The target is bS20, a bacterial protein of the small ribosomal subunit. The site is a helical surface where leucine, isoleucine, phenylalanine and valine side chains lie among charged and polar ones.

Target sequence: MPNIKSAIKRVQITRKRTLRNASLKSMLRTSIKKFHVTLQSGNLEAAERQLREAIRRIDKSVTKGILHRNAAARKKSRLTRKFQAAVKEQQTQQTA

The starting binder, a 112-residue nanobody: EVQLVESGGGLVQAGGSLRLSCVASGITISDSTNAWYRQPPGNERDWVATILSGMAFYADSVKGRFTVSRDNAKNTLYLQMNSLEPEDTATYYCWDLRGRIWGQGTLVTVSS

The two are predicted to dock like this:
């Protein structure tokens, strides 16, 4: 039979990890939103820095077991495509 | 002053390979974000590949056939194109974020 103190400690550890994972997911979501907002403003250099940050947080999510490698690869590819679409749009607007 | 110059385009048979080069002058591209685009005849310019933070990203239509790379010592971006298809016929352009600059393009024609 499991010891009551051991069961309480395991519940406390699980709760701490659940809160940390929720915080990491929230920070990732925020970094992606910031990237999209900055990209819409047309500041490609700032958006590229935010893309690098979002990629870093996606990779951390894989390390922490929050995202599968394949889901992370799809997220990174999708964000990079959005960035490159904005690059194309700026070229079209700047061409005489 | 600042420019990107593409080269290596030409006529190639379907199934063949070409390697494109993009030489940068007046700026250093080694820590920048670089991309290849292509413009098929009569169509819009489409994204092909990007190098960012040492990672490579590809459009679905070229994944597994094209490889983007960079030689920082030569300040040159490359695109290795294998298993070429007639649909790959286009003018290929390189792009650099730091300079906000496009090259003049190099024509690739893939015949069936």
């Amino acid at each position: 039979m499991p010891n009551i103190k051991s069961a309480i400690k395991r519940v406390q550890i699980t709760r701490k990890r659940t809160l940390r994972n929720a915080s990491l997911k929230s920070m990732l979501r925020t970094s992606i939103k910031k990237f999209h907002v900055t990209l819409q403003s047309g500041n490609l250099e700032a958006a590229e820095r935010q893309l690098r940050e979002a990629i870093r947080r996606i990779d951390k999510s894989v390390t922490k077991g929050i995202l599968h490698r394949n889901a992370a690869a799809r997220k990174k590819s999708r964000l990079t495509r959005k960035f490159q679409a904005a690059v194309k749009e700026q070229q079209t607007q700047q061409t005489a | 002053e600042v420019q990107l110059v593409e080269s290596g385009g030409g006529l190639v048979q379907a199934g063949g390979s070409l390697r494109l080069s993009c030489v940068a002058s007046g700026i250093t591209i080694s820590d920048s974000t670089n991309a290849w685009y292509r413009q098929p005849p009569g169509n819009e310019r489409d994204w092909v590949a990007t190098i960012l933070s040492g990672m490579a990203f590809y459009a679905d239509s070229v994944k597994g056939r094209f490889t983007v790379s960079r030689d920082n010592a030569k300040n040159t971006l490359y695109l290795q194109m294998n298993s070429l298809e007639p649909e790959d016929t286009a003018t290929y352009y390189c792009w650099d974020l730091r300079g906000r600059i496009w090259g003049q393009g190099t024509l690739v024609t893939v015949s069936s």

Residues are numbered sequentially along each chain, not by an antibody scheme. The structures, and whether each swap raises or lowers binding, come from computation and have not been checked by experiment. Each variant is built on the best design so far, called the reference, which at first is the starting nanobody.

The first variant has phenylalanine in place of Thr33, a CDR1 residue that hydrogen-bonds to the target's Glu48. The swap is predicted to weaken binding greatly. No reliable structure emerges, but phenylalanine has no hydroxyl to offer the glutamate, and its ring may be too large here.

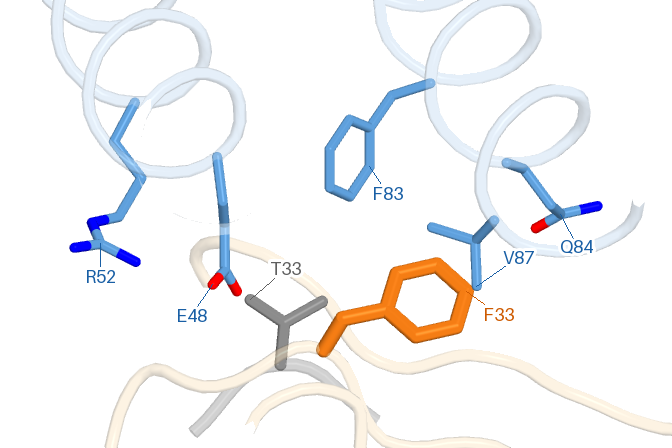
Phenylalanine (orange) in place of Thr33 (gray), with the target's Glu48, Arg52 and Phe83 among the residues in blue. These views use one predicted model apiece and draw its polar contacts as dashes; some don't hold up in repeat predictions, and the text doesn't count them.

Four swaps come together next: aspartate in place of Ser32 in CDR1, isoleucine in place of Thr50 in CDR2, and, in CDR3, glutamate in place of Leu97 and tyrosine in place of Arg100. Thr50 touches target Thr80 and hydrogen-bonds to Gln84, Leu97 rests on target Leu44, Glu48 and Phe83, and the other two only graze the surface. Computed binding goes down sharply. The binder's position is uncertain and no swap can be singled out, though a carboxylate facing hydrophobic and acidic residues is a plausible cost.

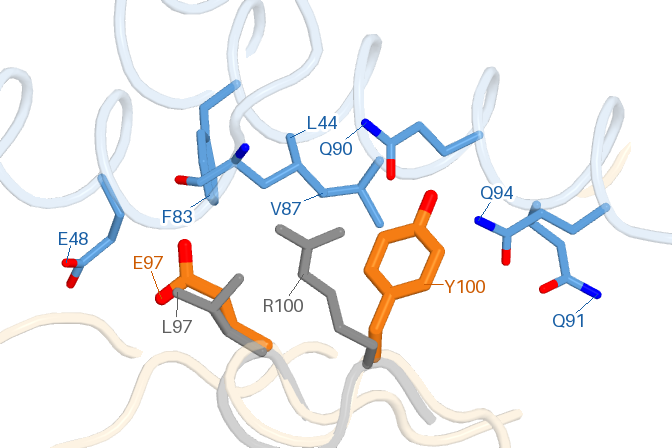
Tyrosine in place of Arg100 and glutamate in place of Leu97, laid onto the reference pose near target Leu44, Glu48, Phe83 and Gln90.

Phenylalanine in place of Leu97 enlarges the side chain that meets target Leu44, Glu48 and Phe83. Predicted binding is weaker. The new contacts cannot be placed with confidence, but the rigid ring may fit poorly with the rest of the interface as it stands.

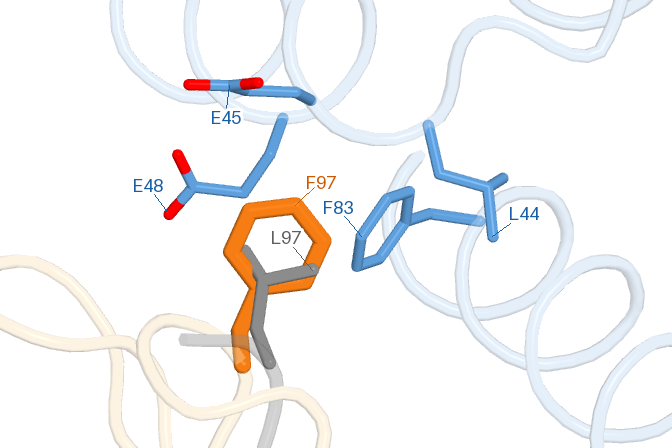
Phenylalanine in place of Leu97, beside target Leu44, Glu45, Glu48 and Phe83.

In CDR2, isoleucine in place of Leu52 reshapes a contact with the target's Glu48 and Leu51. This is predicted to diminish binding. There is no dependable structure to explain it, although the two residues are equal in size, which suggests that the position of the branch matters in this setting.

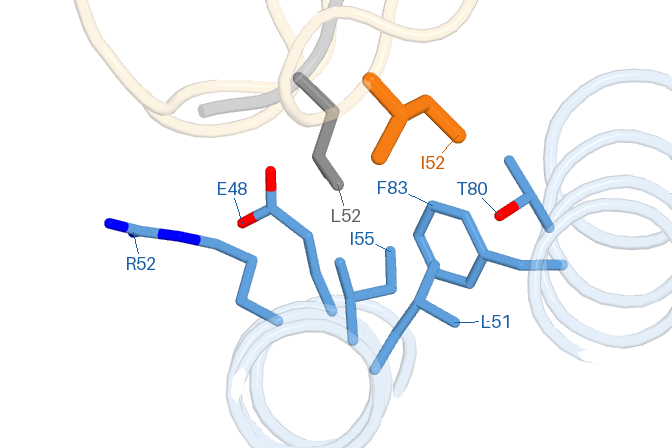
Isoleucine in place of Leu52, with target Glu48, Leu51, Arg52 and Ile55.

Tyrosine in place of Arg100 now appears alone, where the arginine brushes target Leu44, Glu45 and Gln90. Computed binding goes down. The geometry is unresolved, but a positive charge near the target's Glu45 may be useful even with little direct contact.

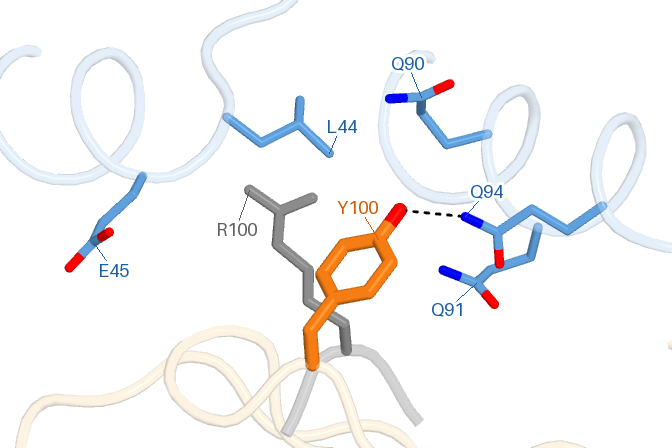
Tyrosine in place of Arg100, near target Leu44, Glu45 and Gln90.

Glycine in place of Leu97 removes the CDR3 side chain lying against target Leu44, Glu48 and Phe83. Predicted binding is weaker than the reference's. With no trustworthy model of the complex, lost hydrophobic contact and a looser loop are only likely explanations.

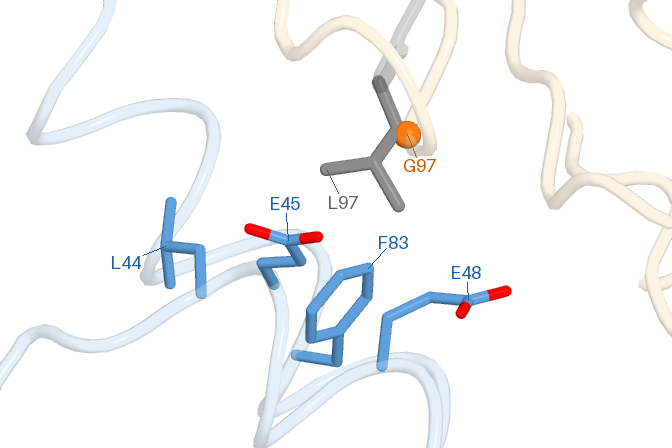
Glycine in place of Leu97, opposite target Leu44, Glu48 and Phe83.

Also in CDR3, phenylalanine in place of Trp95 changes the ring that sits on target Phe83 and Val87. The swap is predicted to diminish binding greatly. It yields no convincing pose, and one reading is that a smaller ring cannot cover the hydrophobic surface that the indole does.

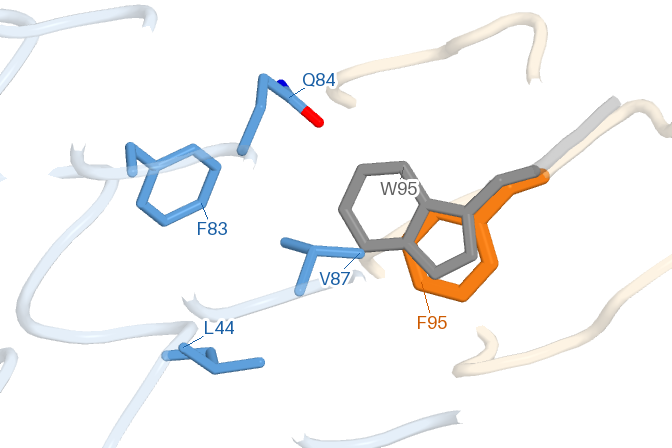
Phenylalanine in place of Trp95, by the target's Phe83, Gln84 and Val87.

Another variant puts isoleucine in place of Thr33, the hydrogen-bond partner of target Glu48. Predicted binding is much weaker, and the arrangement is again uncertain. Isoleucine keeps threonine's branching but, like phenylalanine, is larger and lacks the hydroxyl, so this position appears to need a small polar residue.

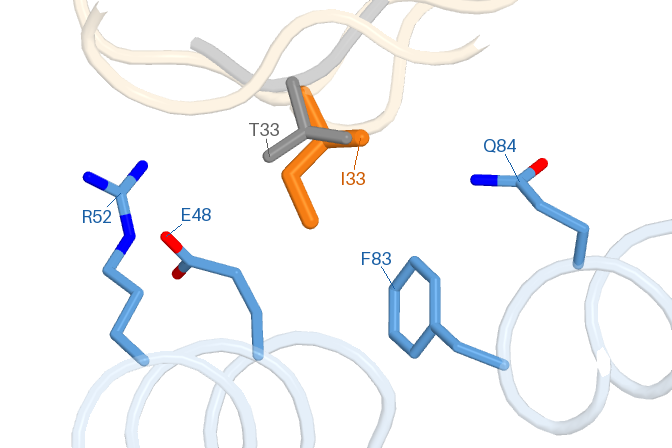
Isoleucine in place of Thr33, with target Glu48, Arg52 and Phe83.

Aspartate in place of Thr50 brings a charge to the CDR2 position that touches target Thr80 and hydrogen-bonds to Gln84. Computed binding goes down steeply. No new contacts can be read reliably, but burying a carboxylate against neutral residues would probably cost more in lost hydration than it returns.

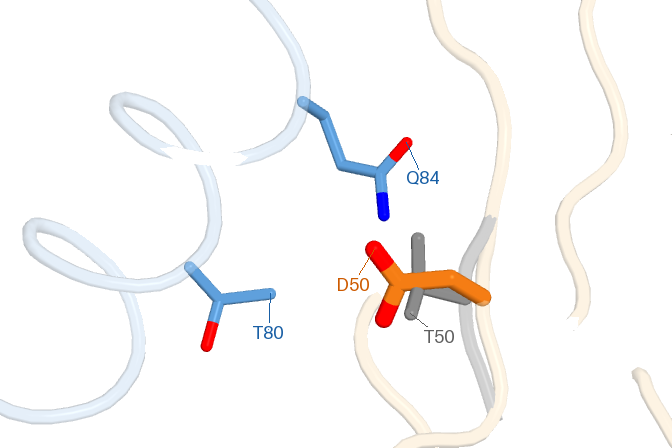
Aspartate in place of Thr50, laid onto the reference pose beside target Thr80 and Gln84.

The next variant combines glutamate in place of Asp31, isoleucine in place of Leu52, phenylalanine in place of Met55 and phenylalanine in place of Leu97. In CDR1, Asp31 skims target Arg52. In CDR2, Leu52 meets target Glu48 and Leu51, and Met55 meets target Ile55, while Leu97 covers target Leu44, Glu48 and Phe83. Together the swaps are predicted to strengthen binding, and this variant becomes the reference.

The binder shifts on the helices. Glu31 still only skims target Arg52, but Ile52 adds target Arg52 and Ile55 to its contacts, Phe55 moves onto target Lys76, Ser77 and Thr80, and Phe97 extends to target Glu45 and Val87. The backbone of Ser32 gains a hydrogen bond to target Arg52, while the framework gives up a salt bridge and a hydrogen bond to target Lys88. Since Ile52 and Phe97 each fare worse alone, their fit probably depends on the accompanying swaps or the shifted pose. No single swap can take the credit.

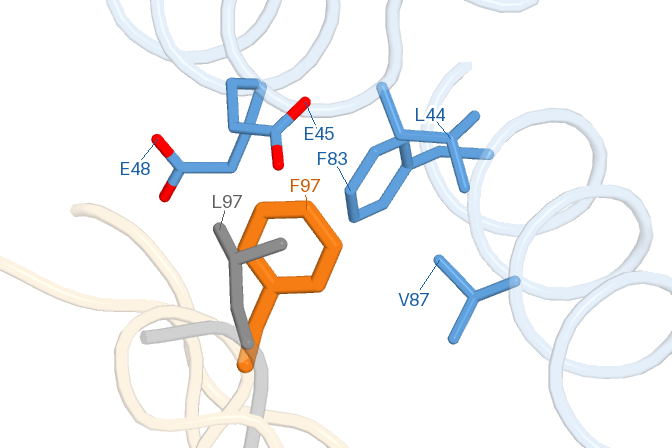
Phenylalanine in place of Leu97, among target Leu44, Glu45, Glu48, Phe83 and Val87.

Leucine in place of Phe97 restores the original residue where the ring spans target Leu44, Glu45, Glu48, Phe83 and Val87. Predicted binding is far weaker. Leucine reaches only Leu44 and Phe83 of that patch, and the binder also loses the Ser32 hydrogen bond and Ile52's contact with target Ile55. In this pose, the larger ring seems to help seat the other loops.

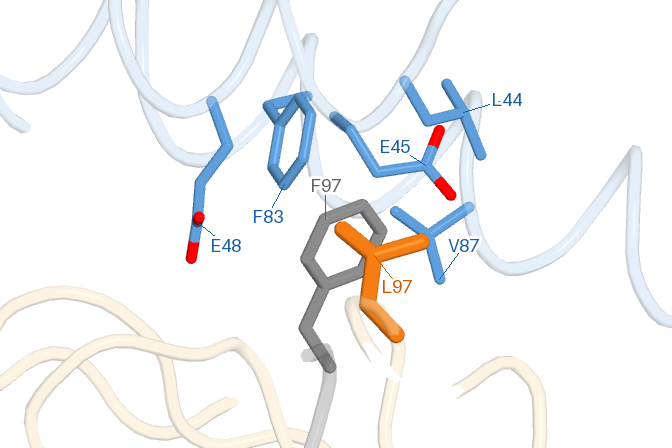
Leucine in place of Phe97, facing target Leu44, Glu45, Glu48, Phe83 and Val87.

Valine in place of Ser30 alters a CDR1 residue in glancing contact with target Arg52. Computed binding is essentially unchanged, and the swap is not kept. Valine makes the same marginal contact, as might be expected at the edge of the interface.

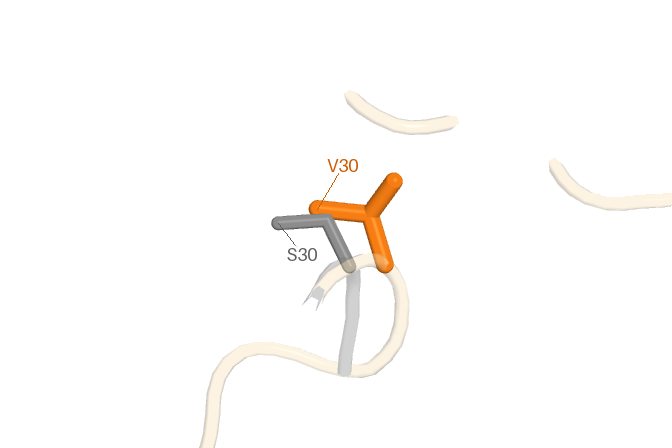
Valine in place of Ser30, with no target residue close enough to draw.

A combined variant carries alanine in place of Ser30, aspartate in place of Ser53, tyrosine in place of Phe55 and proline in place of Phe97. Ser30 grazes target Arg52, and Ser53 in CDR2 hydrogen-bonds to it. Phe55 lies on target Lys76, Ser77 and Thr80, and Phe97 on the patch around target Phe83. The set is predicted to weaken binding.

The pose shifts and Ala30 has no lasting contact. Asp53 forms a salt bridge with target Arg52, and Tyr55 touches target Ile55 and hydrogen-bonds to target Asp59, but Pro97 meets only target Glu48. Losing the ring at 97 may outweigh the new polar contacts, though the four effects cannot be separated.

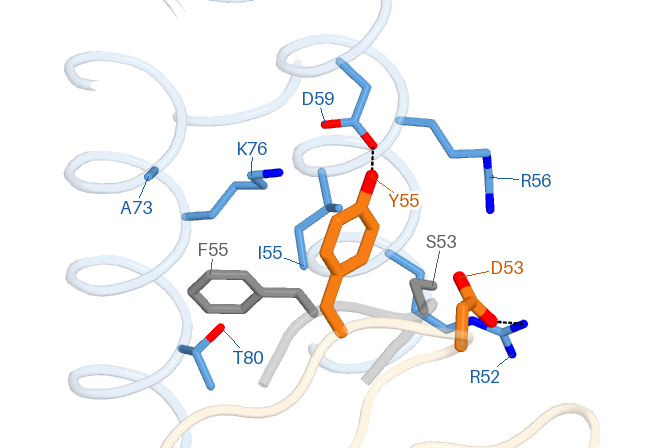
Tyrosine in place of Phe55 and aspartate in place of Ser53, with target Arg52, Ile55, Asp59 and Lys76.

Arginine in place of Trp95 replaces an indole that now rests on target Val87 and Gln91. Computed binding goes down. The arginine scarcely reaches target Gln90, and although Thr33 gains contact with target Glu48, Ile52 comes away from target Leu51, Arg52 and Ile55. As with phenylalanine here, the broad face of tryptophan is probably what is missing.

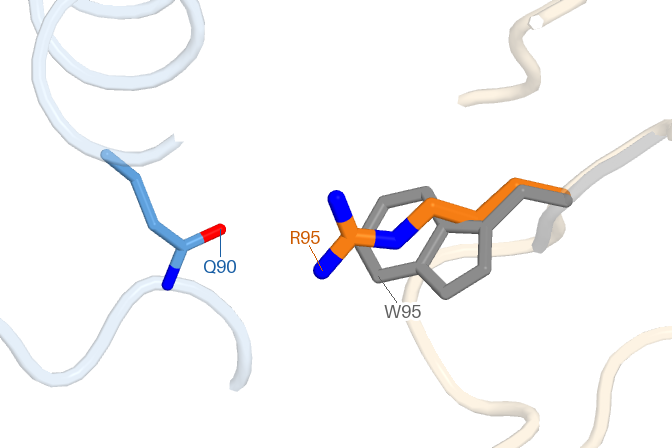
Arginine in place of Trp95 near target Gln90, with the earlier binder laid onto the new pose.

In CDR1, tyrosine in place of Ser32 changes a residue whose backbone hydrogen-bonds to target Arg52. Predicted binding stays about level, so serine remains. The tyrosine finds no stable partner and Ser53 loses its own bond to that arginine, while Thr33 settles against target Glu48, perhaps offsetting the losses.

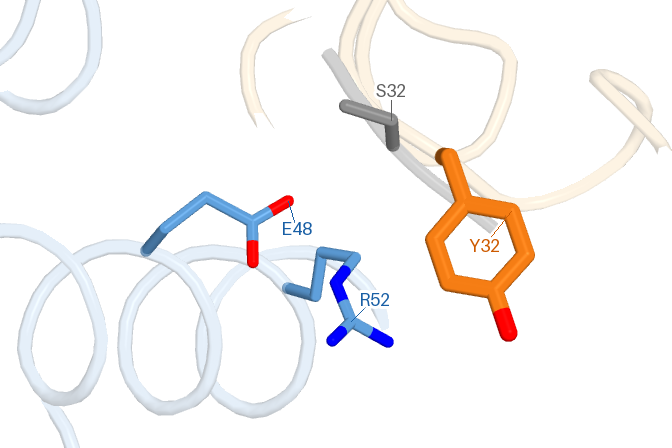
Tyrosine in place of Ser32, with the target's Glu48 and Arg52.

Aspartate in place of Gly54 adds a side chain at a CDR2 position with no persistent target contact. The swap is predicted to boost binding and is carried into the reference. Asp54 makes no persistent contact either, and framework Trp47 loses its contact with target Gln84, so the contacts do not explain the gain. Longer-range attraction to this basic target is one possibility.

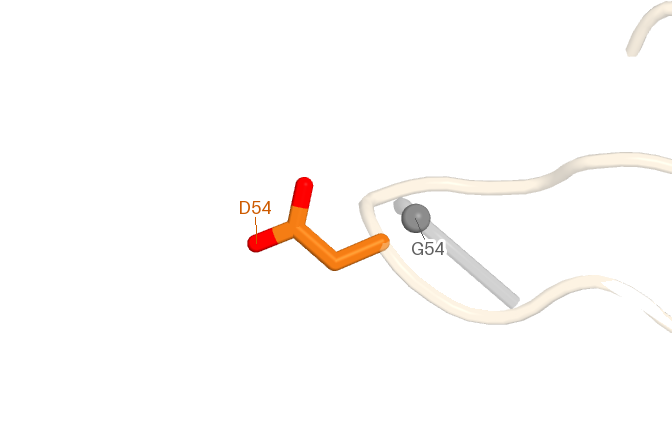
Aspartate in place of Gly54, with no target residue near enough to show.

Alanine in place of Phe57 trims a CDR2 ring that leans on target Thr80 and Arg81. Computed binding goes up, making this the new reference. Ala57 keeps only the contact with Thr80. In the framework, however, Tyr37 gains hydrogen bonds to target Gln84 and Gln91, and Trp47 returns to Gln84 as Thr50 eases off it. Removing the ring may let the framework sit better against the helix.

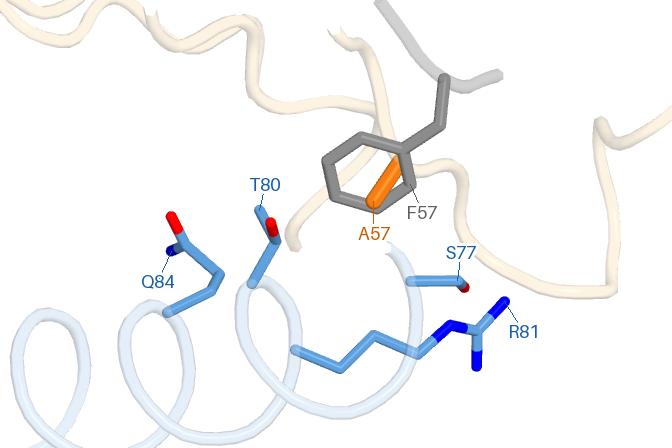
Alanine in place of Phe57, beside target Ser77, Thr80, Arg81 and Gln84.

On this reference, leucine in place of Phe97 again replaces the ring covering target Leu44, Glu45, Glu48, Phe83 and Val87. The swap is predicted to weaken binding greatly. Leucine lets go of target Glu45 and Val87, Tyr37 loses its bond to target Gln91, and Phe55 leaves target Thr80. Salt bridges from the binder's Glu44 and Asp46 to target Lys88 appear, but seemingly cannot make up for the ring's reach.

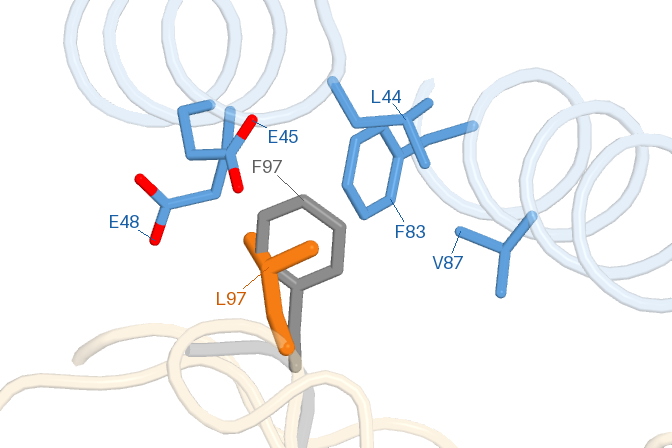
Leucine in place of Phe97, shown with target Leu44, Glu45, Glu48, Phe83 and Val87.

The best design overall is the variant that introduces Ala57, which also carries Glu31, Ile52, Asp54, Phe55 and Phe97. Its predicted binding is far stronger than the starting nanobody's, and its interface is modelled with confidence.

Final sequence: EVQLVESGGGLVQAGGSLRLSCVASGITISESTNAWYRQPPGNERDWVATIISDFAAYADSVKGRFTVSRDNAKNTLYLQMNSLEPEDTATYYCWDFRGRIWGQGTLVTVSS

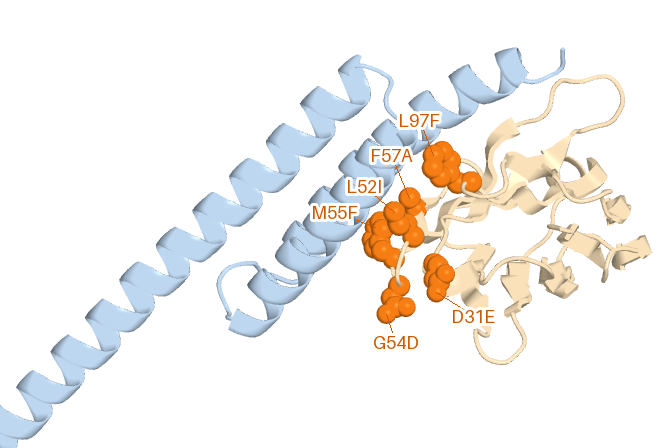
The final complex, with the target pale blue, the binder pale orange and the side chains that differ from the start as orange spheres.

Against this target, the predictions favor two large aromatic side chains in CDR3: tryptophan at 95 on target Val87 and Gln91, and phenylalanine at 97 across target Leu44, Phe83 and Val87. The preference at 97 appears in designs that also have Glu31, Ile52 and Phe55, where the isoleucine lies against target Leu51 and Ile55 and the Phe55 ring against target Lys76, Ser77 and Thr80. Around this core they favor threonines at 33 and 50 to hydrogen-bond with target Glu48 and Gln84, and arginine at 100, which ends in a salt bridge with target Glu45. They also prefer aspartate at 54 and a small residue at 57, with framework Tyr37 and Trp47 engaging target Gln84.

The swaps to avoid are larger hydrophobic residues at 33, a negative charge at 50, loss of the indole at 95 or the arginine at 100, and a smaller side chain at 97 once the pose has shifted. Positions 30 and 32 tolerate the single swaps tried, and extra salt bridges are not predicted to compensate for lost aromatic packing.